An arginine in a helix of Endonuclease III, a DNA repair enzyme, sits within a cluster of hydrogen bonds from the CDR3 loop of the starting nanobody. Beside it lies a largely hydrophobic surface, covered mostly by CDR2, and a second arginine that meets CDR1. Every structure and binding effect here is computed, not measured.

Target sequence: MNEIVRILKDQNTKFAASAITKVAGERDPFLVLISCLLSLRTKDAVTSAASNRLFSLAKTPEGMVGLSTADIENAIYPVGFYRRKSVQIREISKTLIEENDSKVPDEIDDLLKLKGVGRKTANIVVTFGFGKPGIAVDTHVHRISNRLGLVLTKTPDQTEFELRRILPEEYWRDFNDLLVVHGQNVCTPISPRCSECPISRYCRKVGVARSR

Starting nanobody: QVQLVESGGGSVQAGGSLRLSCVASGDTLTLFAMGWFRQAPGKEREGVAALTVILGITYYADSVKGRFTVSLDNAKNTVYLQMNSLKPEDTALYYCAANKLGTNKLLLVEVYDYWGQGTQVTVSA

Numbering is sequential along each chain, with no antibody scheme applied.

The first step puts phenylalanine in place of the binder's Ile54 and isoleucine in place of Leu55, and computed binding goes down sharply. In the starting baseline, these CDR2 residues cover much of the hydrophobic surface: Ile54 rests on target Leu148, Gly149 and Arg204, and Leu55 on Ile4, Leu150 and Phe175. The variant cannot be placed reliably. Both replacements are nonpolar, which suggests that shape matters too, though either could be responsible.

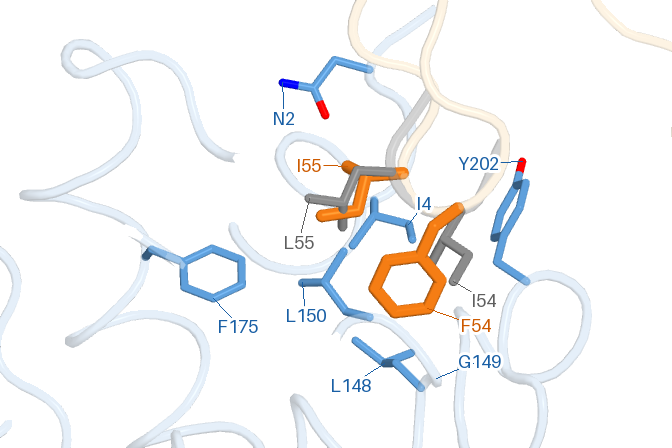
Phe54 and Ile55 overlaid on the earlier pose near target Leu148, Leu150 and Phe175, with old side chains gray, new ones orange and target residues blue. Here and below, any dashes link polar atoms that lie close in one sampled model; the description keeps to bonds found in a majority of the models.

Arginine in place of Leu55, with phenylalanine in place of Tyr59, is predicted to be very harmful. Binder Tyr59 normally lies against target Pro168, but no dependable complex emerges here. Phenylalanine keeps the ring, whereas arginine brings charge to the nonpolar patch under Leu55, making it the likelier, though unproven, cause.

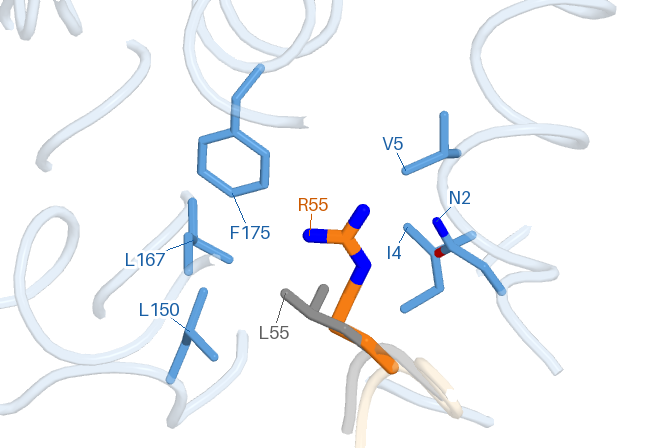
Arginine in place of Leu55, overlaid on the earlier pose near target Ile4, Leu150 and Phe175.

With glycine in place of Leu29 in CDR1, computed binding goes up. Both residues hydrogen-bond to target Arg204 through their backbone, so that interaction needs no side chain. The unchanged contact does not explain the gain, though glycine may let the loop settle more easily. Gly29 joins the baseline.

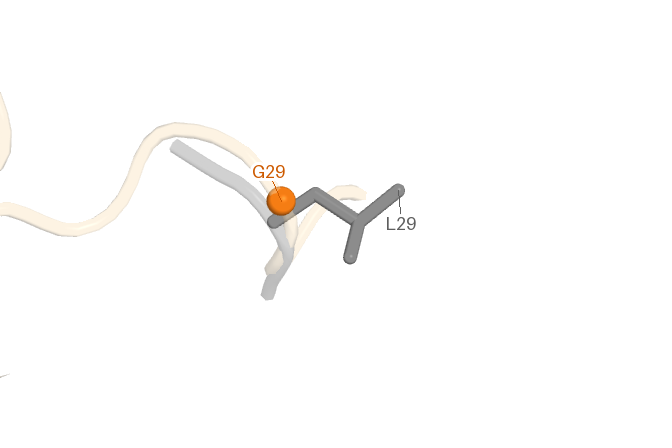
Glycine in place of Leu29, with no target residue near enough to draw.

Next come aspartate in place of Thr30 and phenylalanine in place of Gly102, and computed binding falls steeply. Binder Thr30 only grazes target Arg204, while the backbone of Gly102, in CDR3, bonds to target Arg165. The variant's position is uncertain. A large ring may not fit where the main chain approaches so closely, but the aspartate could also contribute.

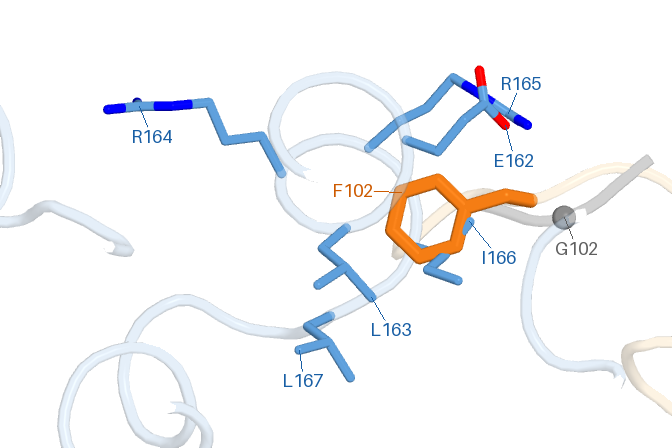
Phenylalanine in place of Gly102, overlaid on the earlier pose beside target Glu162 through Leu167.

Tryptophan in place of Phe32 and methionine in place of Ile54 are together predicted to do serious harm. In the baseline, Phe32 of CDR1 leans on target Ile166, and Ile54 sits by target Leu148 and Gly149. No convincing arrangement survives the mutations. The larger ring may crowd its neighbor, or flexible methionine may fill the space less well than isoleucine.

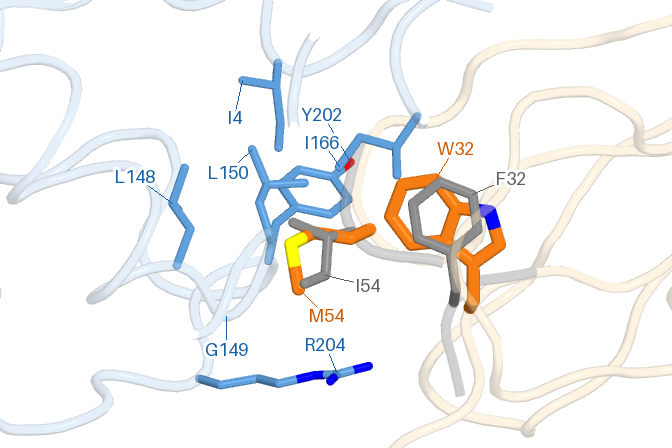
Binder Trp32 and Met54 with target Leu148, Gly149, Ile166 and Arg204.

Alanine in place of Thr30, paired with phenylalanine in place of Leu101, sends computed binding far down. The original residues offer a glancing touch on target Arg204 and a backbone hydrogen bond to target Arg165, respectively. Neither contact obviously requires its side chain, so they leave unexplained why the variant has no reliable placement.

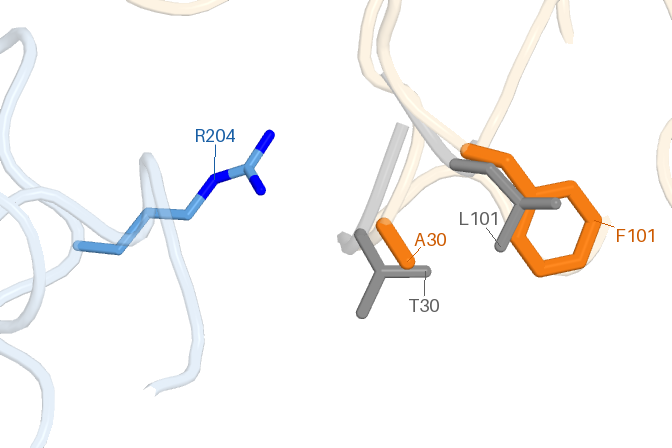
Binder Ala30 and Phe101 with target Arg204.

Valine in place of Ile54 and arginine in place of Gly56 are predicted to be helpful. The shorter valine retains target Leu148 and Arg204 but loses Gly149. Where Gly56 merely brushed target Asn2, Arg56 lies against target Tyr202, the kind of aromatic partner that suits a long, cationic side chain. Elsewhere, binder Asn104 loses a hydrogen bond to the backbone of target Arg164. The new contact plausibly outweighs these losses, although this step cannot separate the mutations. Both are carried forward.

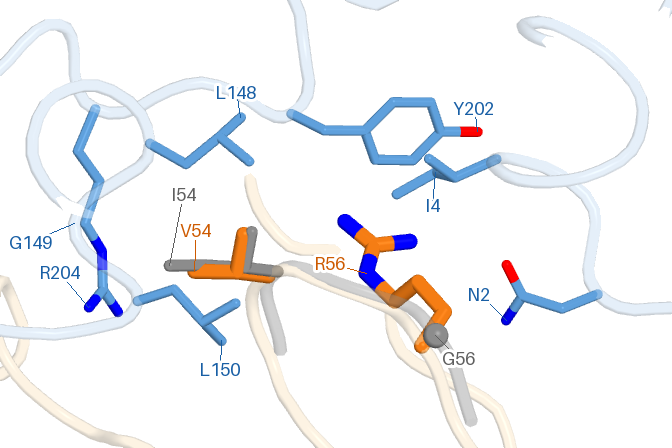
Binder Val54 and Arg56 among target Asn2, Leu148, Tyr202 and Arg204.

With alanine in place of Tyr59 and glutamine in place of Gly102, computed binding drops a long way. One mutation removes the ring covering target Pro168, and the other adds a side chain where the backbone meets target Arg165. Either could explain why the nanobody no longer docks convincingly.

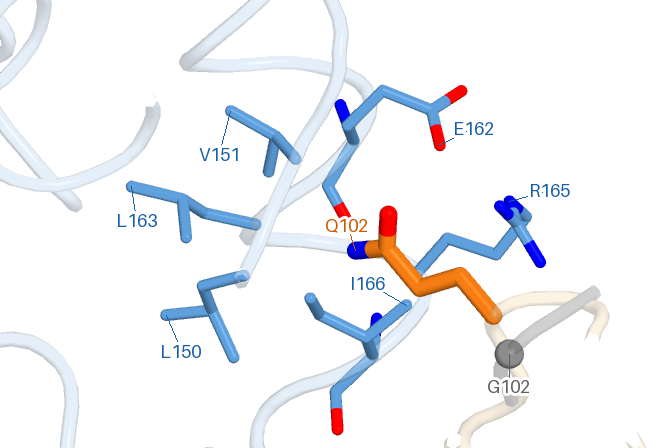
Glutamine in place of Gly102, overlaid on the earlier pose near target Glu162, Arg165 and Ile166.

Isoleucine in place of Thr28, together with lysine in place of Leu101, raises computed binding. Position 28 makes no lasting contact before or after, and Lys101 keeps leucine's backbone bond to target Arg165. The contacts therefore do not account for the gain or assign it to either mutation. Both enter the baseline.

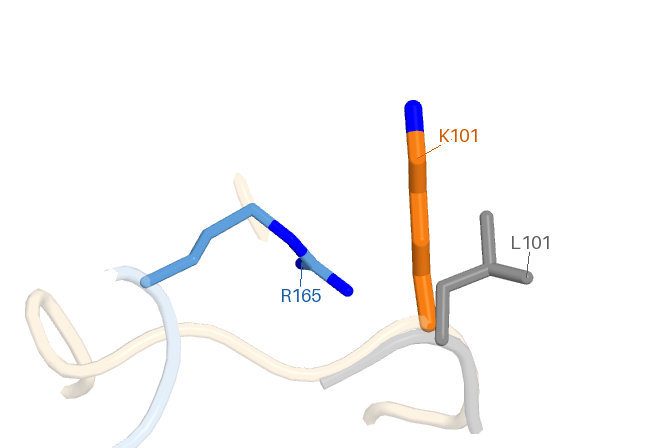
Lysine in place of Leu101 beside target Arg165.

Proline in place of Gly102, on its own, is predicted to be very harmful. Glycine's backbone bonds to target Arg165, whereas the proline variant has no trustworthy binding geometry. Proline lacks an amide hydrogen and restricts the main chain. Since the phenylalanine and glutamine variants also fare badly, albeit with partner mutations, the simplest inference is that this position needs glycine's small size or conformational freedom.

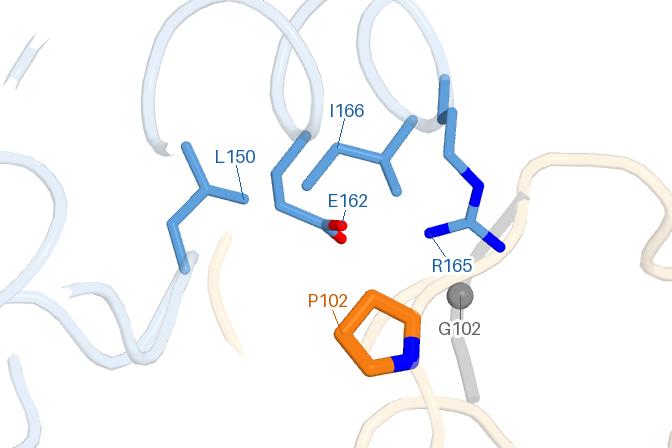
Proline in place of Gly102 near target Glu162, Arg165 and Ile166.

Leucine in place of Val54 takes computed binding down sharply. It still touches target Leu148 but trades Arg204 for Leu150. The disturbance spreads: binder Leu31 loses its backbone bond to target Arg204, binder Leu55 leaves target Phe175, and binder Arg56 loses the backbone bond it has in the baseline with target Asn2. Leucine branches one carbon farther out than valine, and that shape appears to unseat its neighbors.

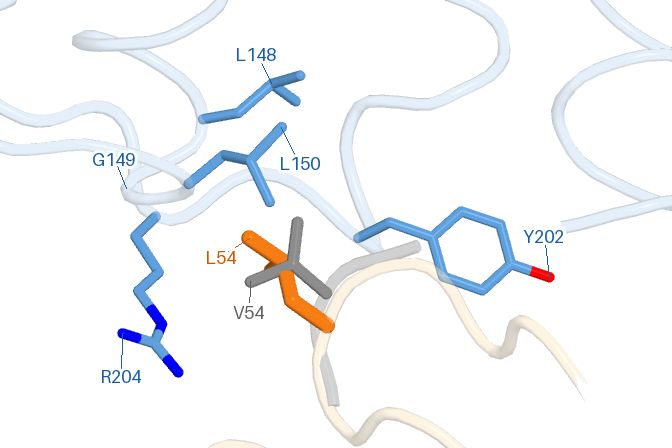
Leucine in place of Val54 among target Leu148, Leu150 and Arg204.

Combining phenylalanine in place of Ile57 with proline in place of Gly102 is predicted to cause a large loss. Baseline Ile57 nestles against target Pro168 and Tyr171, and Gly102 bonds to target Arg165, but the variant's contacts cannot be established. Proline alone is already damaging, so this says little about Phe57.

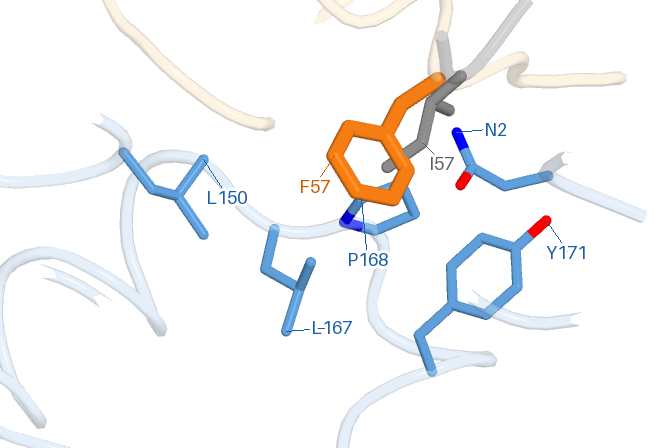
Phenylalanine in place of Ile57 near target Pro168 and Tyr171.

With lysine in place of Leu55, computed binding plunges. The baseline leucine covers target Leu150 and Phe175 while its backbone bonds to target Asn2; with lysine, no clear binding mode remains. The cost of burying a charge among nonpolar residues would explain both this result and the earlier one with arginine.

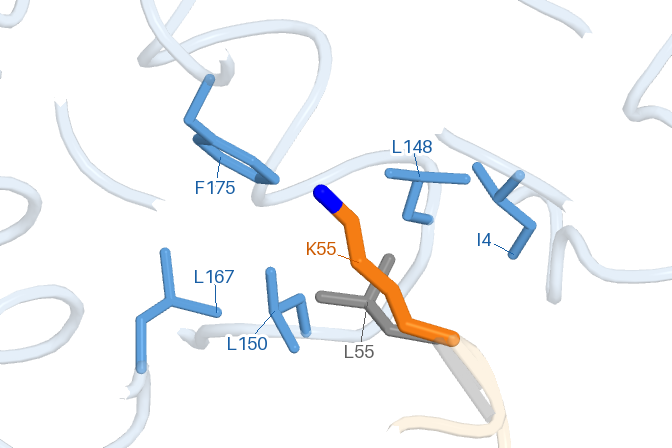
Lysine in place of Leu55, overlaid on the earlier pose near target Ile4, Leu150 and Phe175.

Isoleucine in place of Val54, a return to the starting residue, is predicted to be helpful. It recovers target Gly149 while keeping Leu148 and Arg204, and binder Asn104 regains its bond to the backbone of target Arg164. Isoleucine shares valine's branch at the beta carbon and seems to fill the space more completely. This also suggests that Arg56 drove the earlier joint gain. Ile54 is kept.

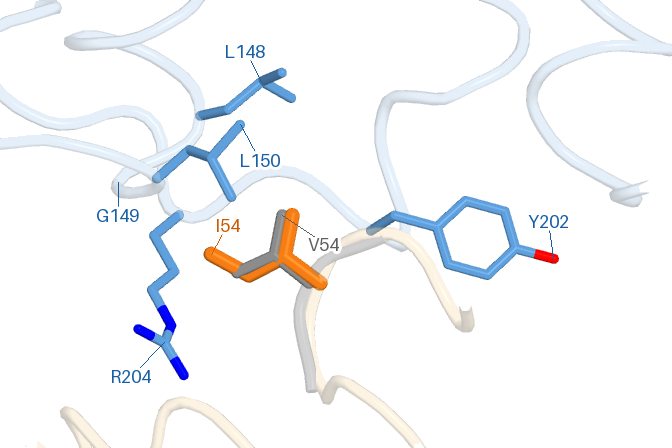
Isoleucine in place of Val54 among target Leu148, Gly149 and Arg204.

Tyrosine in place of Arg56 brings computed binding far down. Arginine lies along target Tyr202 and bonds through its backbone to target Asn2, while the tyrosine variant cannot be positioned with confidence. Glycine is tolerated here, so lost charge is probably not the whole story, and the rigid ring may simply fit poorly.

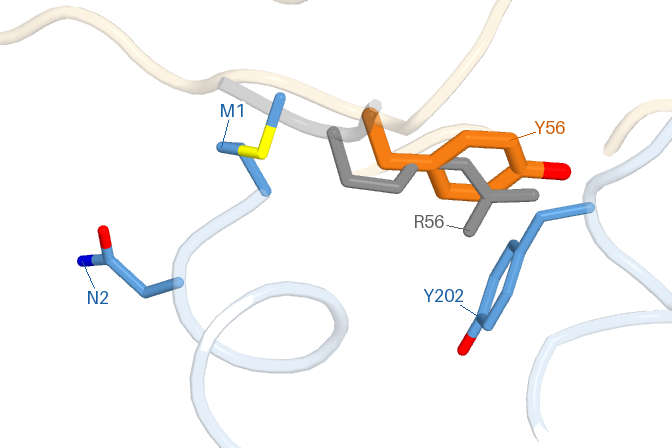
Tyrosine in place of Arg56 near target Met1, Asn2 and Tyr202.

The best design differs from the start by Ile28, Gly29, Arg56 and Lys101. Its computed binding is far higher, and its interface is modelled with confidence.

Final nanobody: QVQLVESGGGSVQAGGSLRLSCVASGDIGTLFAMGWFRQAPGKEREGVAALTVILRITYYADSVKGRFTVSLDNAKNTVYLQMNSLKPEDTALYYCAANKKGTNKLLLVEVYDYWGQGTQVTVSA

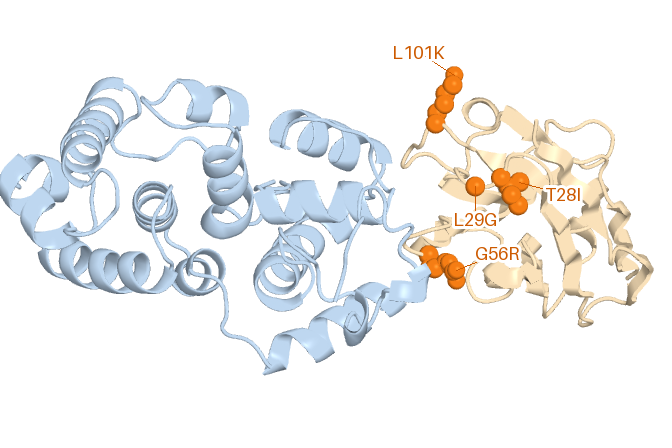
The final complex, with the target pale blue, the binder pale orange and side chains that differ from the start as orange spheres.

Against this target, the predictions favor a closely fitted, mostly hydrophobic CDR2. Position 54 prefers a beta-branched side chain, isoleucine above valine, and Leu55 suits target Leu150 and Phe175. Arg56 reaches target Tyr202, while Ile57 and Tyr59 cover target Pro168, and Phe32 in CDR1 covers target Ile166; those last three are never mutated alone, so their requirements are less certain.

Backbone hydrogen bonds carry much of the rest, from binder Gly29 and Leu31 to target Arg204, and from binder Lys101 and Gly102 to target Arg165, with binder Asn104 bonding to the target's main chain at Arg164, Arg165 and Leu167. The predictions favor keeping glycine at 29 and 102, and avoiding leucine at 54, positive charge at 55, tyrosine at 56 and proline at 102. On the weaker evidence of paired mutations, they also disfavor phenylalanine or methionine at 54 and bulky side chains at 102.